Engineer: What surface of the target does the binder cover?

Analyst: A mostly helical patch of bacterial gluconokinase, where small and nonpolar side chains lie beside charged ones. All structures and binding effects here are computed, not measured, and may be mistaken.

Engineer: The target is: MGVAGCGKTTVGQKLAEELGWRFDDADQFHPEANIAKMTAGVPLDDTDRQPWLRAIRTHIETMLRRDTSIVVTCSALKQRYRDEILGSPSAKLVYLRGTPELLQKRIEARKEHFMKPTMLASQLAALEEPKDAITLDIAAGPAELVAKIRRAIER

The starting minibinder is: GELSAEERFYRALFRTIAEFVRKGEDFSDEEYKARFEKEAKAEGVSELAARAMAPFIRDAVNEVRKQAKERGIDVNDPKALKKLEQEVLNQ

A model of the two together, with the target as the first chain:
Amino acid sequence: MGVAGCGKTTVGQKLAEELGWRFDDADQFHPEANIAKMTAGVPLDDTDRQPWLRAIRTHIETMLRRDTSIVVTCSALKQRYRDEILGSPSAKLVYLRGTPELLQKRIEARKEHFMKPTMLASQLAALEEPKDAITLDIAAGPAELVAKIRRAIER
Amino acid sequence: GELSAEERFYRALFRTIAEFVRKGEDFSDEEYKARFEKEAKAEGVSELAARAMAPFIRDAVNEVRKQAKERGIDVNDPKALKKLEQEVLNQ
Repeated sequence: MGVAGCGKTTVGQKLAEELGWRFDDADQFHPEANIAKMTAGVPLDDTDRQPWLRAIRTHIETMLRRDTSIVVTCSALKQRYRDEILGSPSAKLVYLRGTPELLQKRIEARKEHFMKPTMLASQLAALEEPKDAITLDIAAGPAELVAKIRRAIER
Repeated sequence: GELSAEERFYRALFRTIAEFVRKGEDFSDEEYKARFEKEAKAEGVSELAARAMAPFIRDAVNEVRKQAKERGIDVNDPKALKKLEQEVLNQ
């Protein structure tokens, strides 16, 4: 999890590749009604998010029952969303944390997807930082972050 | 009911920008930052969110002024200014 510019997709895809695990983006679990709202530029509310969060949790539980390991990327900015998604002690939360300056710099470096400073700041305003996550500083590069995640999940 | 964390962020931002837009002068970066950080703290906006936006307050004030001039909006009309801020900053 993390805000825009944290590197969720890059780190998550690399982690899944190195472990031989499945990779899923949580946005793929939106019901058609949510996709229609997002396409029309209509913001989602928490009522809209409930079936999406439940679908993510059901997917994770299904994979765990099948003994199939997965990496799922999701912004999951509020604790309530994480509580809905993470129902099993086998599901681990990784939080990619960065300073606002580093996050802004990384967003600007992408150039094709310029994001206004208000958008990053509003995501940070909504962010309820998890206290019991595997928390990593994104100042490290993707390879180092993946190595740290792998050490944290191995026993 | 109660405002969301994002709504409180925008309220702090719009109040700060409106104050500077109506004054018509330019101020130091520290004055822009300090005023926004004060409003953000009063609204319960997180330090991370305030820190993310503070360096851009001058640019936001200048853009709102520019758009008000181009559209003929009276910056002393609070409703017109708020609507303009929403269109320019919140999109």

What do the binder mutations Ala5Gly, Phe9Trp and Ala49Ser do?

Analyst: The result is far inferior by the score, with no reliable pose. Binder Phe9 originally rests on target Ala121, Ser122 and Ala125. Tryptophan may crowd them, and glycine may loosen the binder's first helix.

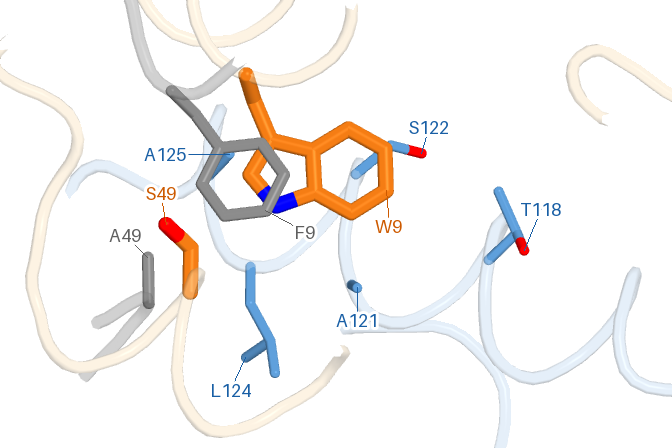
Phe9Trp and Ala49Ser near target Ala121, Leu124 and Ala125, with old side chains gray, new ones orange and target residues blue. Throughout, dashed lines are the polar contacts of just the one model drawn; some don't hold up in repeat predictions, and the text doesn't count them.

Engineer: And Glu6Ser, Ala52Leu and Phe56Tyr?

Analyst: Far inferior. Leu52, in the binder's third helix, reaches target Leu103, Gln104 and Leu124, but the pose shifts and binder Ala49 loses Leu124. The added bulk may displace the helix.

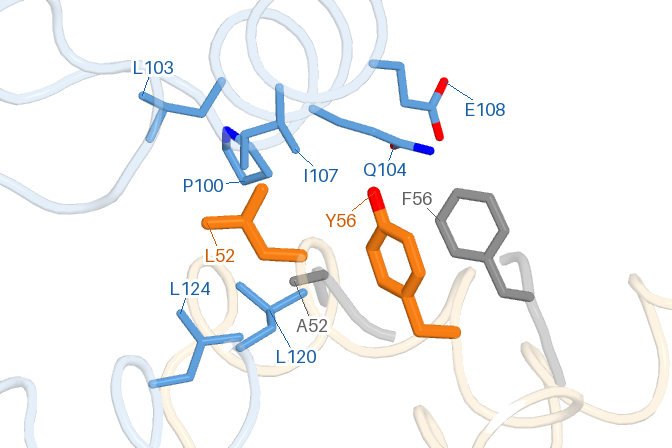
Ala52Leu and Phe56Tyr near target Leu103, Gln104 and Leu120.

Engineer: What about Ser46Val, Ala49Lys and Val88Trp?

Analyst: The score is about level, so none is kept. Binder Lys49 hydrogen-bonds to the target backbone at Leu124, Ala125 and Leu127. In the shifted pose, binder Glu6 pairs with target Lys78 but, like Phe9, leaves target Ser122. Gains and losses may cancel.

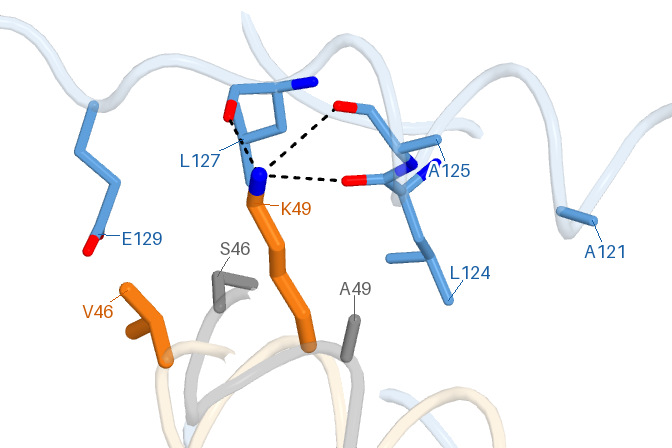
Ala49Lys and Ser46Val near target Leu124, Leu127 and Glu129.

Engineer: Leu48Phe, Met53Val and Phe56Tyr?

Analyst: That step is inferior by a wide margin, and its placement is uncertain. Binder Met53 normally lies against target Pro117 and Thr118, which the shorter valine may not reach.

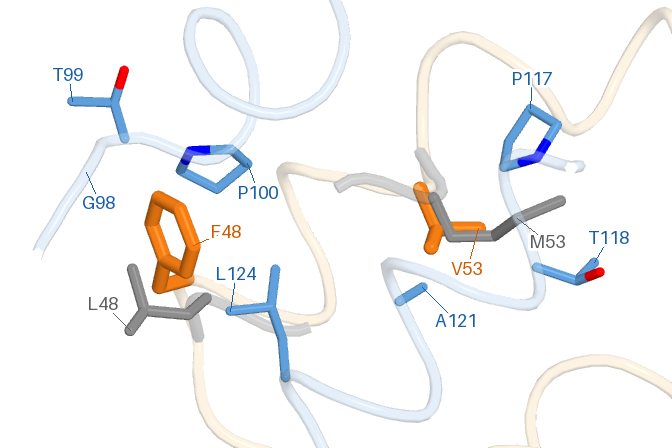
Leu48Phe and Met53Val overlaid on the earlier pose, near target Pro100 and Pro117.

Engineer: How do Ala49Val, Arg51Trp and Phe56Trp fare?

Analyst: Together they are far inferior. No dependable pose emerges. All three add bulk, and replacing binder Arg51 removes the charge that pairs with target Glu101.

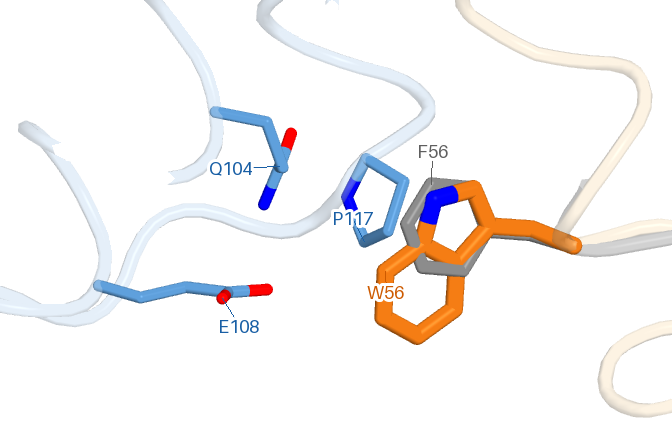
Phe56Trp overlaid on the earlier pose, near target Gln104 and Pro117.

Engineer: Glu6Leu, Val88Glu and Leu89Gln?

Analyst: Inferior by the score. Glu88, in the binder's last helix, gains a salt bridge to target Lys116 and a hydrogen bond to Thr118. However, binder residue 89 loses Thr118 and binder Tyr10 loses Ser122, perhaps outweighing those gains.

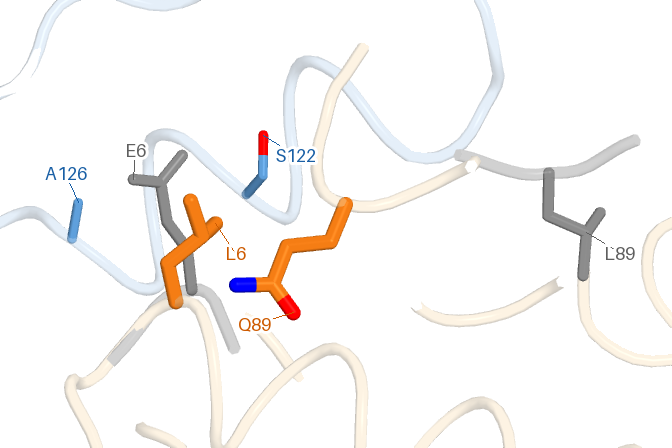
Glu6Leu and Leu89Gln with target Ser122 and Ala126.

Engineer: What of Glu6Asp, Tyr10Phe and Leu48Met?

Analyst: They roughly tie with the start, which stays the best design so far. Binder Phe10 still meets target Ser122, suggesting the tyrosine hydroxyl is dispensable. Binder Met48 keeps target Pro100 but not Leu124.

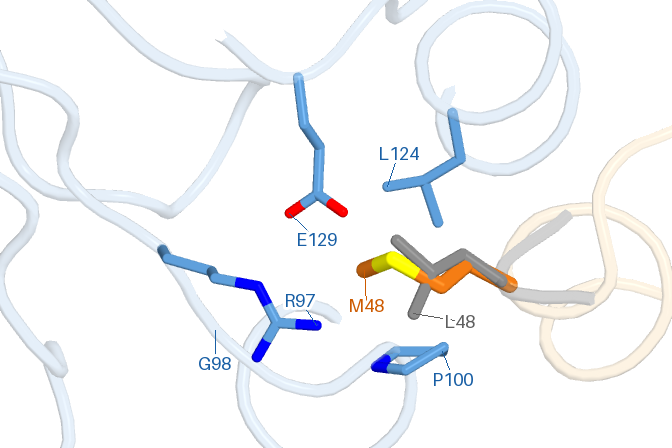
Leu48Met near target Pro100 and Leu124.

Engineer: Glu6Arg, Ser46Thr and Met53His?

Analyst: By the score, far inferior, and the binder has no clear placement. Reversing its charge at position 6 could be responsible, as could putting polar histidine against target Pro117.

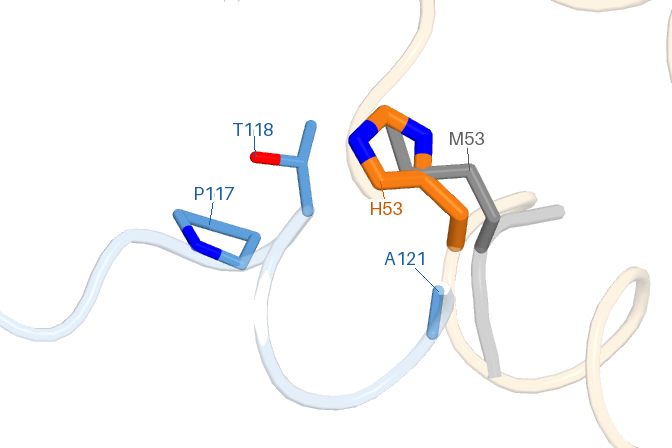
Met53His near target Pro117, Thr118 and Ala121.

Engineer: Suppose the mutations are Glu6Phe, Phe9Tyr and Gln91Val.

Analyst: The design is then far inferior. Without a trustworthy pose, I can only infer that extra aromatic bulk or a new hydroxyl fits poorly around target Ser122.

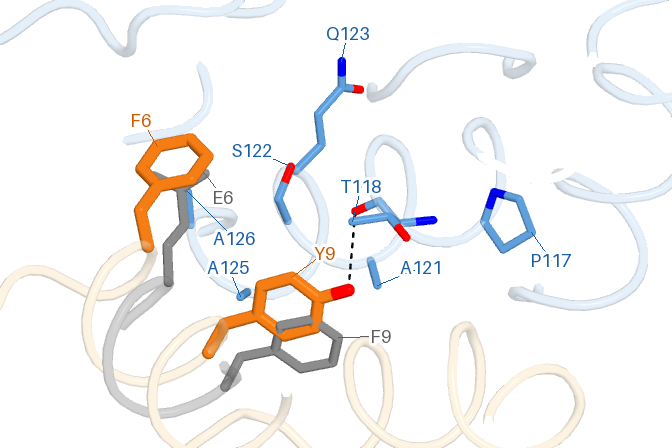
Phe9Tyr and Glu6Phe near target Ala121, Ser122 and Ala125.

Engineer: Leu13Phe, Phe56Leu and Gln91Asp?

Analyst: Greatly inferior, with the pose unresolved. Binder residues 13 and 91 originally just graze the target, whereas the loop residue Phe56 covers target Gln104 and Pro117. Losing that ring may matter.

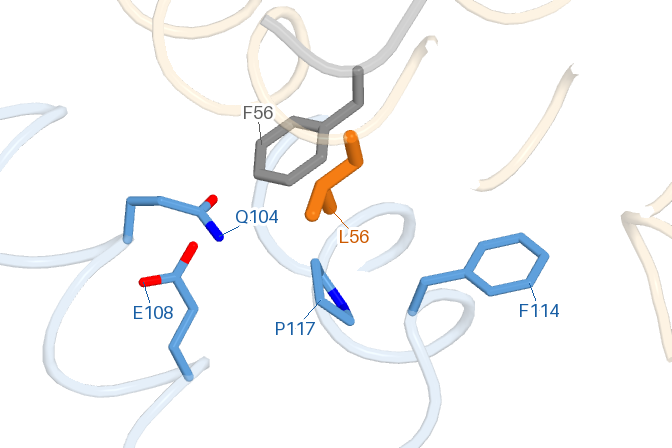
Phe56Leu near target Gln104, Phe114 and Pro117.

Engineer: And Leu48Glu, Arg58Lys and Pro78Asp?

Analyst: This step is inferior. Of these binder positions, only 48 touches the target. Glutamate keeps target Pro100 but loses nonpolar Leu124, plausibly a poor neighbor for a charge. Binder Arg51 and Met53 also lose some packing.

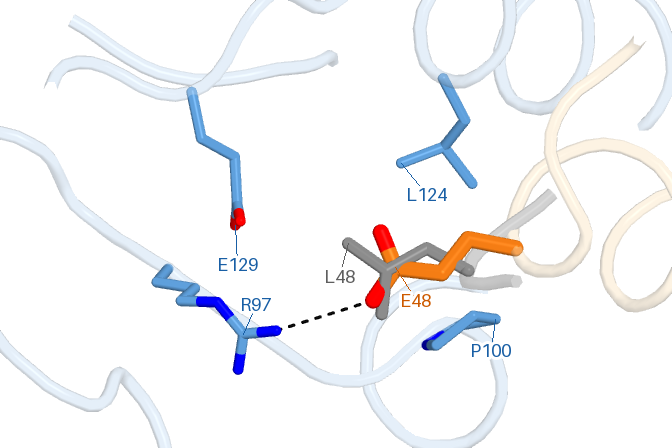
Leu48Glu near target Pro100, Leu124 and Glu129.

Engineer: Ala5Trp, Tyr10Gln and Phe56Trp?

Analyst: The score marks them far inferior, and no convincing pose forms. The binder gives up the Tyr10 ring that lies on target Ser122, while the tryptophans may be too large.

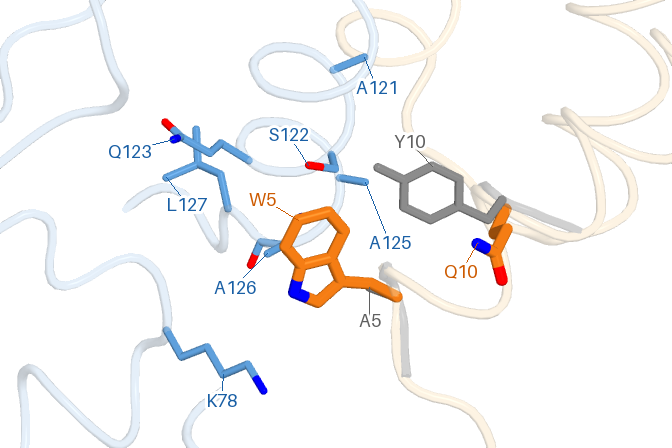
Ala5Trp and Tyr10Gln overlaid on the earlier pose, near target Ser122 and Ala126.

Engineer: What about Leu48Met, Phe56His and Glu85Gln?

Analyst: They are superior by the score and all carry forward. Binder Met48 retains target Pro100, and binder His56 retains Pro117 while leaving Gln104. Binder Gln85 makes no lasting contact. These contacts don't explain the gain, and no single mutation can take credit.

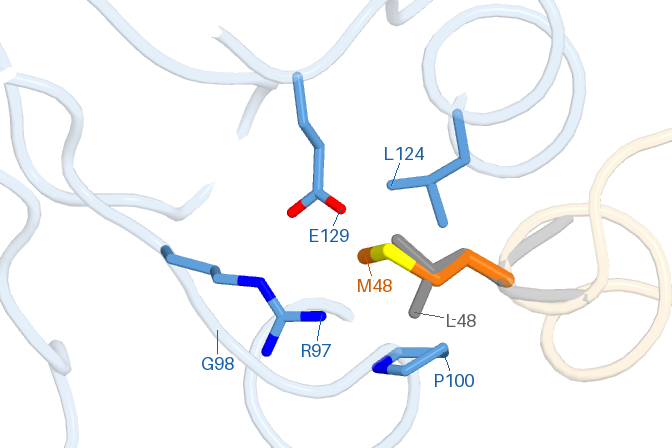
Leu48Met near target Arg97, Pro100 and Leu124.

Engineer: On that design, Ala5Pro, Ala49Glu and Val88Ile?

Analyst: Far inferior to the best design so far, with no settled pose. Proline may disturb the binder's first helix, and glutamate puts a charge where alanine fits against target Leu124 and Ala125.

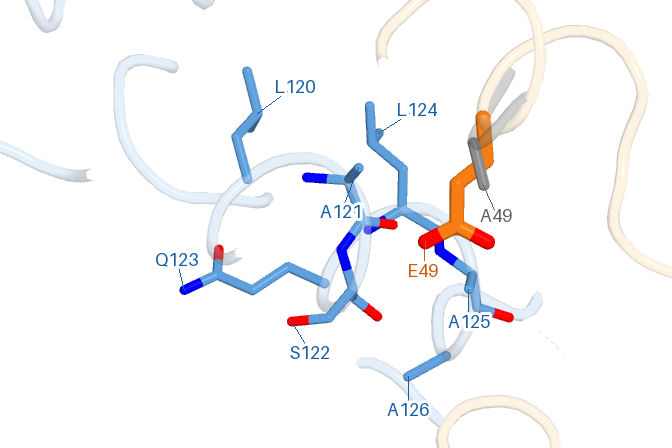
Ala49Glu overlaid on the earlier pose, near target Leu124 and Ala125.

Engineer: Glu2Pro, Ala50Tyr and Val88Thr?

Analyst: This variant is superior and becomes the best design so far. None of the new residues holds a steady target contact, and binder position 88 loses its backbone hydrogen bond with target Lys116. The contacts leave the gain unexplained, though an effect on the binder's own fold is possible.

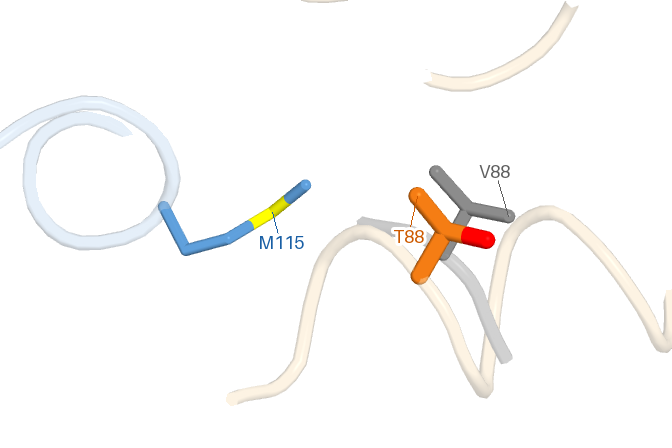
Val88Thr near target Met115.

Engineer: How about Glu6Arg, Leu13Asp and Leu89Phe?

Analyst: Inferior by a large margin. Binder Arg6 still meets target Ser122, but binder Tyr10 loses target Thr118. That seems little for such a drop, so aspartate may also destabilize the first helix.

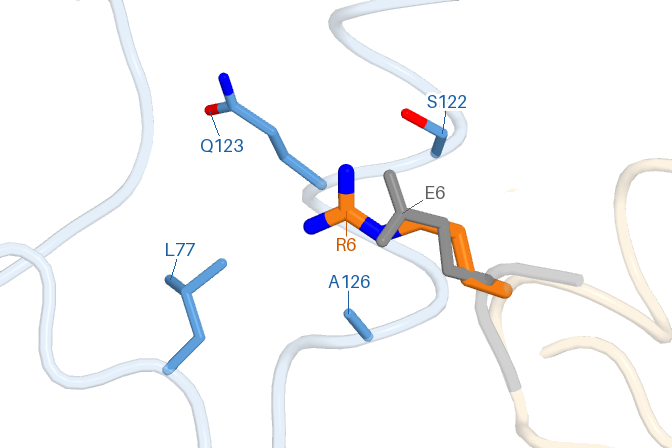
Glu6Arg near target Ser122, Gln123 and Ala126.

Engineer: Phe9Met, Met53Ala and Leu89Tyr?

Analyst: The combination is far inferior, despite new hydrogen bonds to target Lys116, Thr118 and Ser122. Binder Met9 preserves phenylalanine's contacts, but Ala53 abandons target Pro117 and Thr118 and only brushes Ala121. That lost packing is a likely cause, though it isn't isolated.

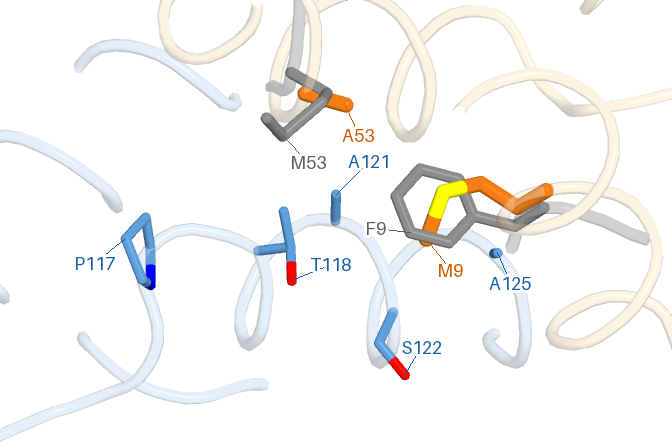
Phe9Met and Met53Ala near target Pro117, Thr118 and Ala121.

Engineer: Which design is best overall?

Analyst: The one carrying Glu2Pro, Leu48Met, Ala50Tyr, Phe56His, Glu85Gln and Val88Thr. It is far superior to the start by the score, with a confidently predicted interface: GPLSAEERFYRALFRTIAEFVRKGEDFSDEEYKARFEKEAKAEGVSEMAYRAMAPHIRDAVNEVRKQAKERGIDVNDPKALKKLQQETLNQ

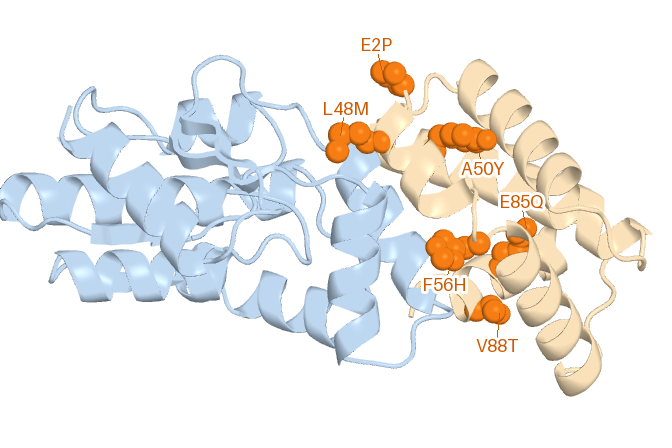
The final complex, with the target pale blue, the binder pale orange and side chains changed from the start as orange spheres.

Engineer: So what does this target want from a binder?

Analyst: The predictions favor close, mostly nonpolar packing. In the binder's first helix, that means rings at 9 and 10: Phe9 over target Ala121, Ser122 and Ala125, and Tyr10 against target Thr118 and Ser122.

In the third helix, they favor long nonpolar side chains, with Met48 on target Pro100 and Leu124, and Met53 across target Pro117, Thr118 and Ala121. Alanines suit binder positions 49 and 52, although lysine at 49 is tolerated in one shifted pose. Binder Arg51 supplies a positive charge for target Glu101, and binder His56 a compact ring for target Pro117.

They disfavor combinations with acids at binder positions 48 or 49, short or polar residues at 53, or enlarged rings at 9 or 56. Since every step changes several residues together, each of these preferences is an inference.